# Tuning a minibinder against a Myroides DUF3887 protein

The target is a DUF3887 domain-containing protein from Myroides. Its site combines a helical surface rich in aromatic side chains with a neighboring strand.

Target sequence: MRKIFTILLMALAFVACKDTKQSKSLGDQRAGESVIGYYYSFVMSQQFDSIANYVDDDSFTDQQVADLLKVIKERKDSLGTVQSFKMTDWKLTEQNKKEKTKDFYFDYEVTYANKTTKERVFLERDGKELKISKIEFDVQ

Starting 75-residue minibinder: EEIYERPEGDLRLQAFLGPPPGSPDRLQVAQFAFRPDGTVVAYLPPYTIPKSLSPEERVALLERGFDELVRRVRQ

Structure prediction before any mutation:
């Protein structure tokens, strides 16, 4: 009864699943969590200049890096220090096998002294290097 | 990159090590205490170490860091 419908649905699912079926490898997750862990460790320890080393040079001009660091410092002043952070989701959003690049975002629930909010950290892998390409704060 | 782990009661202590950009002779270290649900409840200020440290020296530093994490969780 239910098994007949299940077999049909699984066959159709295999045909349709090209788009995102390789989006969540354990290796990509661990690498992303490591870089974002360094990021939050620098934020928590107020080593803001160290963040610049982990930002993608093709995605940010020097001024854009400075603007990002200014925002991070202002958030500490207004929201207090980061008390904890938790990865809640992540996605491989784009892969170019010819160029050997991957783009991701990782969603974090971040607890500041005065506020808990969602932050989305975008990462770009180019070969062996994985770097921050964008940060969205206060994501709905 | 390398990940070292040590359980501590319900917590998972982890150390993440990997070369920082532009310095392949160094390892960036970040150490955390995670709850079972993945929440980070303690951390150490990040630091770098020479990649040339012996495996024994590296482990000794990381274990000292894990001991400090336990102290911070108890504060």
């Amino acid at each position: 009864m239910r098994k007949i419908f299940t077999i049909l649905l699984m066959a159709l699912a295999f045909v349709a699943c090209k788009d995102t079926k390789q989006s969540k490898s354990l290796g990509d997750q661990r690498a992303g969590e490591s870089v974002i862990g360094y990021y939050y460790s620098f934020v928590m320890s107020q080593q803001f200049d160290s963040i610049a080393n982990y930002v993608d040079d093709d995605s940010f001009t020097d001024q854009q890096v400075a603007d990002l660091l200014k925002v991070i410092k202002e958030r500490k002043d207004s929201l207090g220090t980061v008390q904890s952070f938790k990865m809640t989701d992540w996605k491989l959003t784009e892969q170019n096998k010819k160029e050997k690049t991957k783009d991701f975002y990782f969603d974090y629930e971040v607890t500041y002294a005065n506020k808990t909010t969602k932050e989305r950290v975008f990462l770009e892998r180019d070969g062996k290097e994985l770097k921050i390409s964008k940060i969205e704060f206060d994501v709905q | 990159e390398e990940i070292y782990e040590r359980p501590e009661g319900d917590l998972r202590l982890q150390a993440f090590l990997g070369p920082p950009p532009g310095s392949p002779d160094r390892l960036q270290v970040a150490q955390f205490a995670f709850r079972p649900d993945g929440t980070v409840v303690a951390y150490l200020p990040p630091y770098t170490i020479p990649k040339s440290l012996s495996p024994e020296e590296r482990v000794a530093l990381l274990e000292r860091g894990f001991d400090e994490l336990v102290r911070r969780v108890r504060q």

Initially, binder Gln28 and Ala30 rest against target Tyr38, while binder Val40 pairs its backbone with target Phe85. All structures and binding effects here are computed; none comes from a laboratory measurement. Each mutant is built on the current lead, meaning the best design so far.

## 1. p.Phe16Thr, p.Val40Tyr, p.Pro46His

Versus the starting design, this mutant is predicted to be a far weaker binder. Binder Phe16 originally touches target Ser34, Val40 meets target Phe85, and Pro46 lies against target Ser41 and Phe42. With all three changed, the binder cannot be placed reliably, and no single mutation can be blamed.

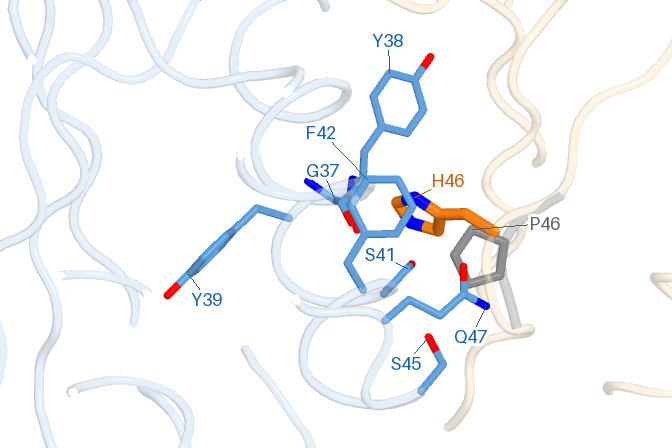
p.Pro46His overlaid on the earlier pose, with the old side chain gray, the new one orange, and target residues, including Ser41 and Phe42, blue. Each close-up shows one of several predicted models, with close polar atoms joined by dashes; the description keeps to bonds found in a majority of the models.

## 2. p.Glu63Asn

Should p.Glu63Asn be made, recognition of the target is expected to improve, so it becomes the current lead. It removes a negative charge from the binder's helix, but neither side chain holds a target contact, leaving the gain without a direct explanation.

The binder does shift. Its Glu5 gains a salt bridge to target Arg30, Phe16 reaches target Gly37, and the Leu17 backbone hydrogen-bonds to target Ser34. Binder Val40 loses its backbone bond to target Phe85.

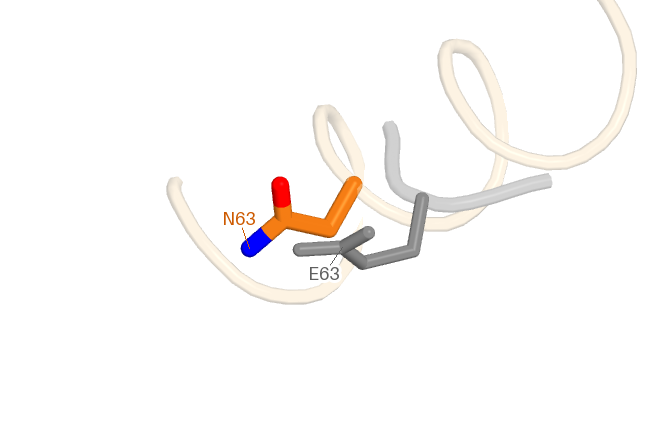
p.Glu63Asn, with no target residue near enough to draw.

## 3. p.Pro20Leu, p.Pro21Arg

This pair of loop mutations is predicted to be strongly unfavorable for binding. Position 20 only grazes target Tyr54 either way. Binder Pro21 sits against target Asn53 and Tyr54, whereas arginine hydrogen-bonds to the Asn53 backbone, leaves Tyr54 and approaches target Lys131. Lost ring packing and repulsion between positive charges plausibly contribute.

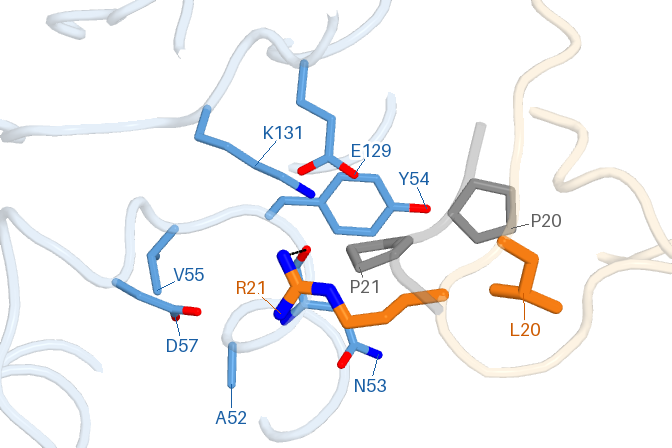
p.Pro21Arg and p.Pro20Leu near target Asn53, Tyr54 and Lys131.

## 4. p.Ile3Ala

The thing to know about p.Ile3Ala is that it weakens the predicted interaction. Ile3, on the binder's first strand, covers target Arg30, Glu33 and Ser34. With alanine the pose changes, and position 3 pairs its backbone with target Ser23 instead. A methyl group seems too small to hold the original patch.

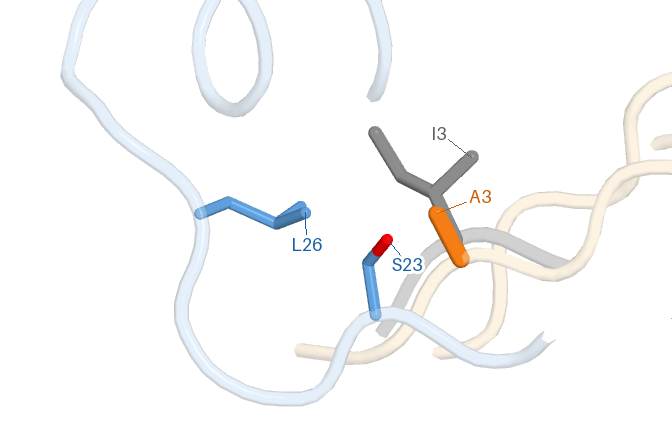
p.Ile3Ala near target Ser23 and Leu26, with the old binder overlaid on the new pose.

## 5. p.Ile3Val

In the p.Ile3Val mutant, computed recognition is poorer than in the current lead. Valine keeps target Arg30 but no longer reaches target Glu33 or Ser34. Both side chains are beta-branched and suit a strand, so isoleucine's extra carbon probably matters for reach.

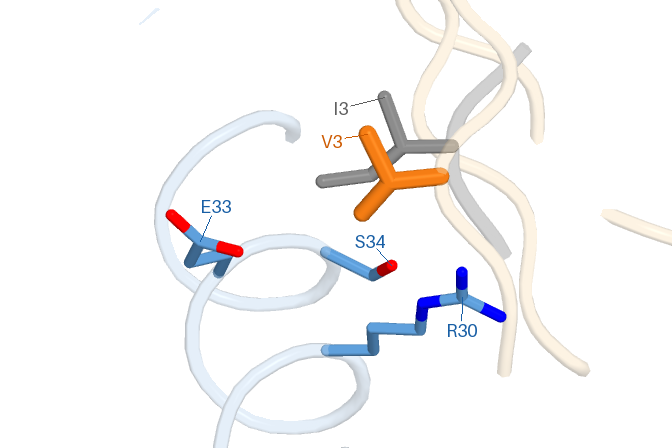
p.Ile3Val beside target Arg30, Glu33 and Ser34.

## 6. p.Ile3Asp, p.Glu5Val, p.Val40Tyr

Against the current lead, this mutant is modelled as a much weaker binder. Binder Asp3 trades isoleucine's packing for a salt bridge to target Arg30, while Val5 loses the bridge Glu5 makes there. Binder Tyr40 still touches target Met44, but gives up packing with target Phe85 and a backbone bond to target Gln83. Relocating a charge pair apparently cannot cover those losses.

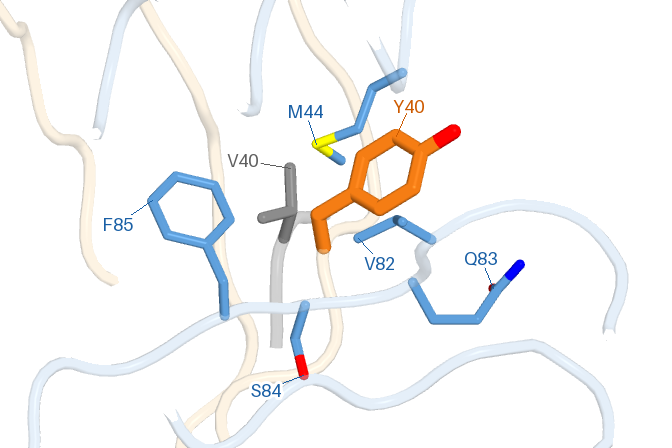
p.Val40Tyr beside target Met44, Gln83 and Phe85.

## 7. p.Glu1Trp, p.Pro20Phe, p.Ala30Asn

Make these mutations, and recognition is predicted to deteriorate sharply. In the lead, binder Glu1 forms a salt bridge with target Arg125, Pro20 skims target Tyr54, and Ala30 lies against target Tyr38. Every replacement is larger, so crowding is possible, but there is no dependable pose to confirm it.

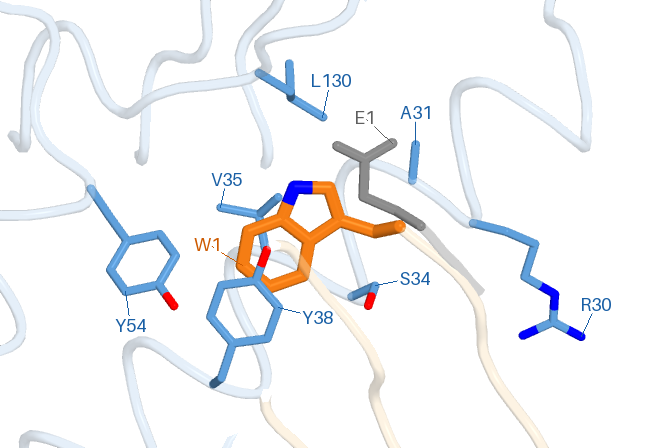
p.Glu1Trp overlaid on the earlier pose near target Ala31, Ser34 and Leu130.

## 8. p.Phe16Tyr, p.Gln28Glu

Together these are computed to be highly unfavorable for binding. Of Phe16's target partners, Glu33, Ser34 and Gly37, tyrosine keeps only Ser34, adding a backbone bond to target Tyr38. Binder Glu28 retains target Tyr38 and Tyr54 but loses target Phe42, and the pose moves. Placing a charge among aromatic rings may be costly, though neither mutation is tested alone.

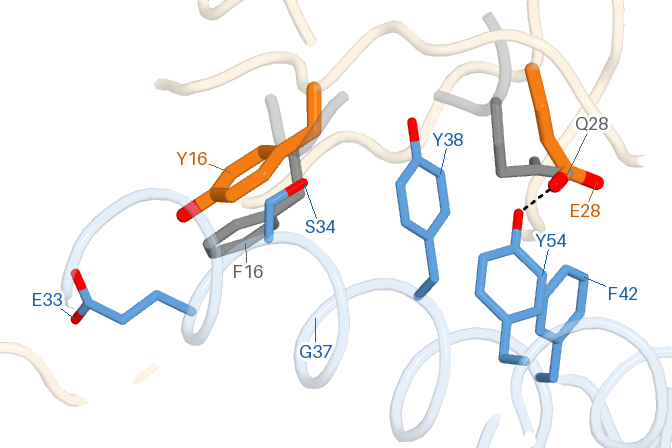
p.Phe16Tyr and p.Gln28Glu near target Ser34, Tyr38, Phe42 and Tyr54.

## 9. p.Gly18Tyr, p.Pro46Ile

What matters about this pair is that it greatly weakens the modelled interaction. Binder Gly18 hardly meets target Tyr38, whereas tyrosine contacts target Val35, Tyr38 and Tyr54 and bonds to the target's Leu130 backbone. Binder Ile46 keeps target Ser41 and Phe42, exchanging target Gln47 for Tyr38. These contacts do not explain the drop; replacing glycine and proline may disturb the backbone's preferred shape.

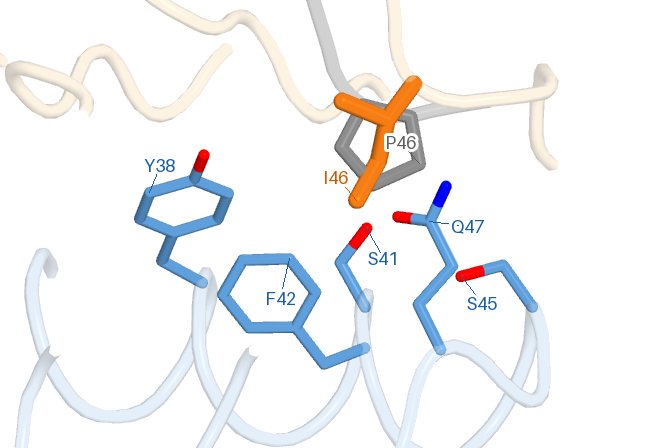
p.Pro46Ile beside target Tyr38, Ser41 and Phe42.

## 10. p.Ile3Ala, p.Pro20Glu, p.Leu44Trp

In this mutant, predicted recognition falls below that of the current lead. None of the new residues holds a target contact. Binder Pro20 and Leu44 only brush target Tyr54 and Ser41, respectively, so the main loss is probably Ile3's packing, consistent with p.Ile3Ala alone.

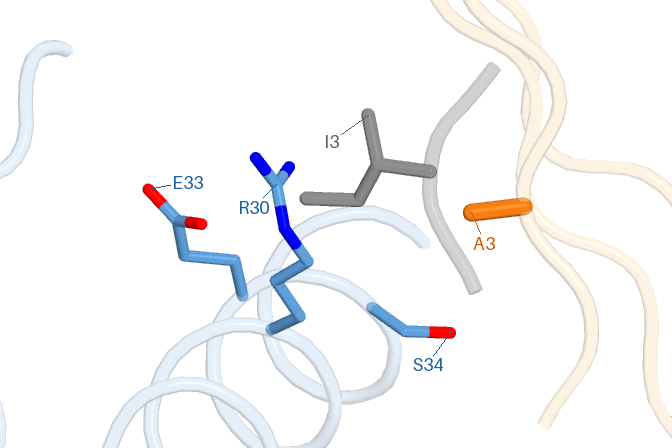
p.Ile3Ala near target Arg30, Glu33 and Ser34.

## 11. p.Phe16Tyr, p.Val40Ala

Versus the current lead, this mutant is predicted to be the stronger binder, and both mutations carry forward. Binder Tyr16 keeps phenylalanine's partners and adds packing with target Tyr38. At binder position 40, alanine leaves target Met44, and the backbone pairing moves from target Gln83 to Phe85. The salt bridges to target Arg30 and Arg125 disappear.

A small side chain may let the strands pair more comfortably. Still, the credit belongs to the pair: p.Phe16Tyr also appears in mutant 8, with a very different result.

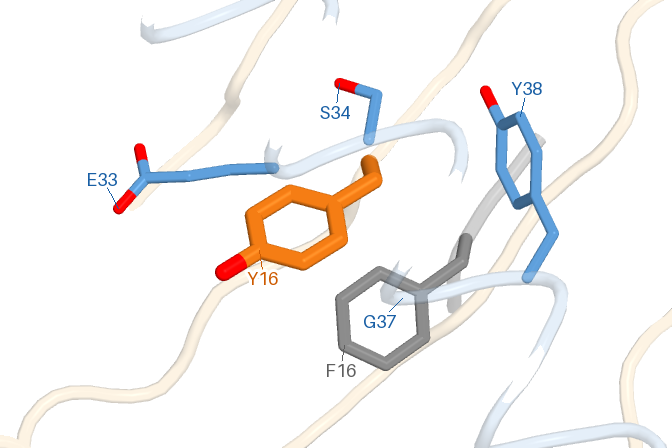
p.Phe16Tyr beside target Glu33, Ser34, Gly37 and Tyr38.

## 12. p.Glu1Leu, p.Phe32Leu, p.Leu62Val

Should these mutations be made, recognition is expected to improve, and all three join the current lead. Binder Leu1 settles against target Ser34, which glutamate only skims. Binder Leu32 keeps target Phe85 while releasing target Gly37 and Ser41, and helix position 62 has no lasting contact either way.

The backbones of binder Tyr16 and Pro46 gain hydrogen bonds to target Tyr38 and Gln47, respectively. That suggests a closer fit, though no single mutation can claim it.

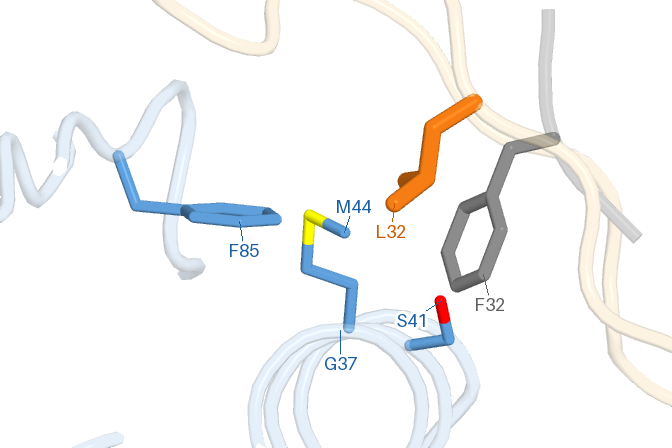
p.Phe32Leu near target Gly37, Ser41, Met44 and Phe85.

## 13. p.Gly18Asp, p.Ser54Thr, p.Gln75Ala

This set is predicted to be roughly neutral for binding, so the lead stays unchanged. Binder Asp18 preserves glycine's backbone hydrogen bond to target Tyr38 and adds packing there, without evident benefit. Binder loop positions 54 and 75 make no persistent target contact before or after.

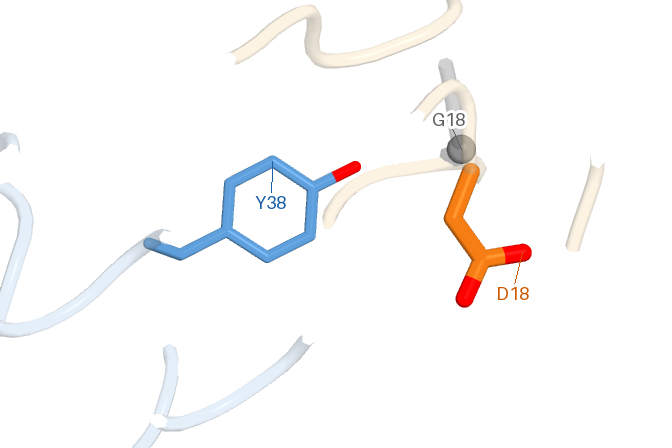
p.Gly18Asp beside target Tyr38.

## 14. p.Gly22Asn, p.Gln28Leu

The thing to know here is that the computed interaction becomes much weaker, with no trustworthy pose. Binder Gly22 holds no target contact, while Gln28 lies against target Tyr38 and Phe42. Leucine may fit that spot less well than a polar amide, but replacing a loop glycine could also matter.

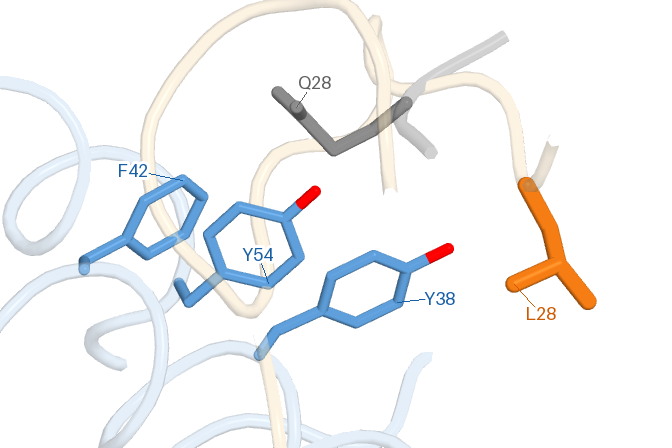
p.Gln28Leu overlaid on the earlier pose near target Tyr38, Phe42 and Tyr54.

## 15. p.Gln28Leu, p.Tyr43Ala, p.Pro55Glu

In this mutant, modelled recognition is far poorer than in the current lead, and the binder's placement is uncertain. Besides losing Gln28, it removes binder Tyr43, which rests on target Met44 and Ser45 and hydrogen-bonds to the Met44 backbone. Alanine has neither the ring nor the hydroxyl for that job. Binder Pro55 is off the interface, though an effect on its helix remains possible.

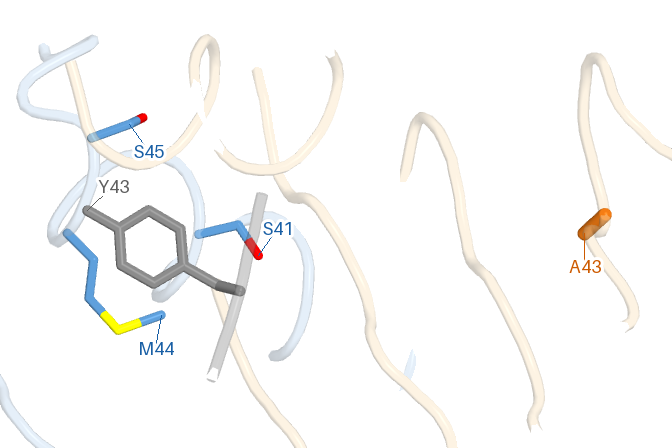
p.Tyr43Ala overlaid on the earlier pose near target Ser41, Met44 and Ser45.

## 16. p.Leu17Met, p.Leu32Ile, p.Ala40Glu

Compared with the current lead, this mutant is expected to bind far more weakly. Binder position 17 stays marginal, Ile32 leaves target Phe85 for Gly37, and Glu40 keeps its backbone pairing while adding target Met44. As the pose shifts, binder Pro21 loses packing with target Tyr54 and Lys131, and Gln28 with target Tyr38. A larger, charged residue beside hydrophobic groups may help push the binder out of position.

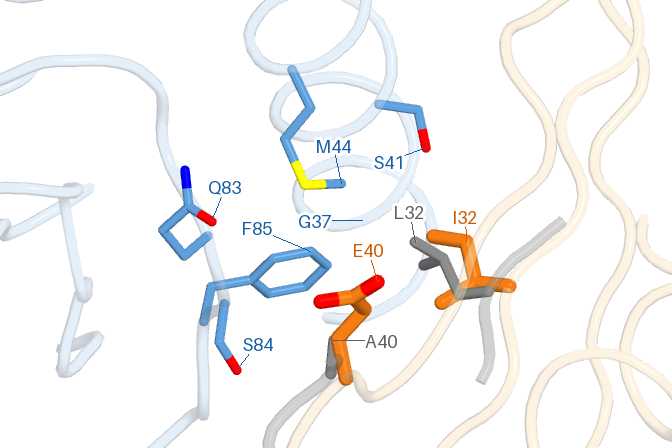
p.Ala40Glu and p.Leu32Ile near target Gly37, Met44 and Phe85.

## 17. p.Gly38Ser, p.Tyr43Leu

With these mutations, recognition is predicted to deteriorate severely, and no reliable pose emerges. In the lead, binder Gly38 just brushes target Phe85 and Lys86. Leucine at binder position 43 cannot reproduce tyrosine's side-chain hydrogen bond to target Met44. That fits mutant 15, although neither isolates Tyr43.

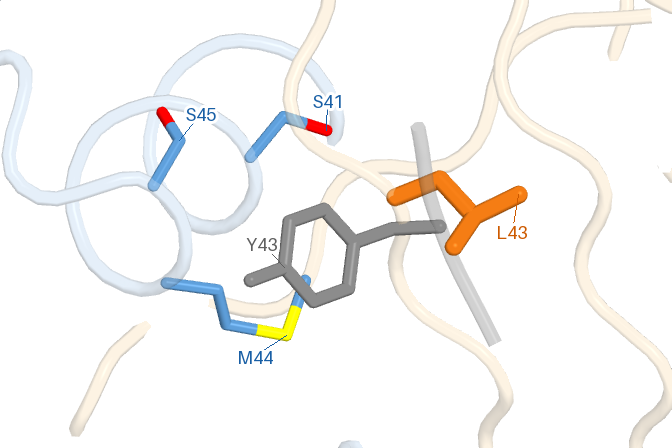
p.Tyr43Leu overlaid on the earlier pose near target Ser41, Met44 and Ser45.

## What this target wants from a binder

The best design is mutant 12, predicted to bind far better than the start. It carries p.Glu1Leu, p.Phe16Tyr, p.Phe32Leu, p.Val40Ala, p.Leu62Val and p.Glu63Asn.

Final sequence: LEIYERPEGDLRLQAYLGPPPGSPDRLQVAQLAFRPDGTAVAYLPPYTIPKSLSPEERVALVNRGFDELVRRVRQ

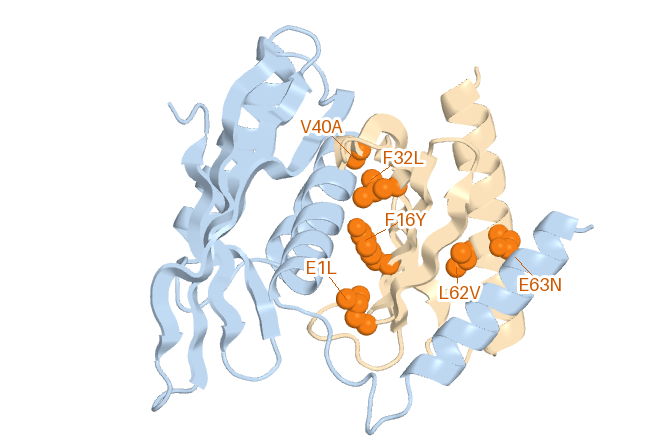
The final complex, with the target pale blue, the binder pale orange, and side chains that differ from the start as orange spheres.

The predictions favor surrounding target Tyr38 with the binder's aromatic Tyr16, neutral polar Gln28 and small Gly18 and Ala30. They also favor keeping two binder prolines, Pro21 against target Asn53, Tyr54 and Lys131, and Pro46 against target Ser41 and Phe42. Binder Tyr43 supplies a ring and a hydrogen bond at target Met44.

Along the target's strand, the preferred design pairs a small Ala40 with target Phe85, sets hydrophobic Leu32 beside it, and offers acidic Asp37 to target Lys86. Elsewhere, binder Leu1 covers target Ser34. Single mutations support isoleucine over shorter side chains at binder position 3, at least in an earlier lead, and asparagine over glutamate at 63.

The predictions argue against a positive charge at binder position 21, bulky or charged residues at 40, tyrosine at 18, and replacing Gln28, Tyr43 or Pro46, although these warnings all come from combined mutations. Extra contacts alone are a poor guide, since new backbone bonds to target Tyr38 appear in both better and worse mutants.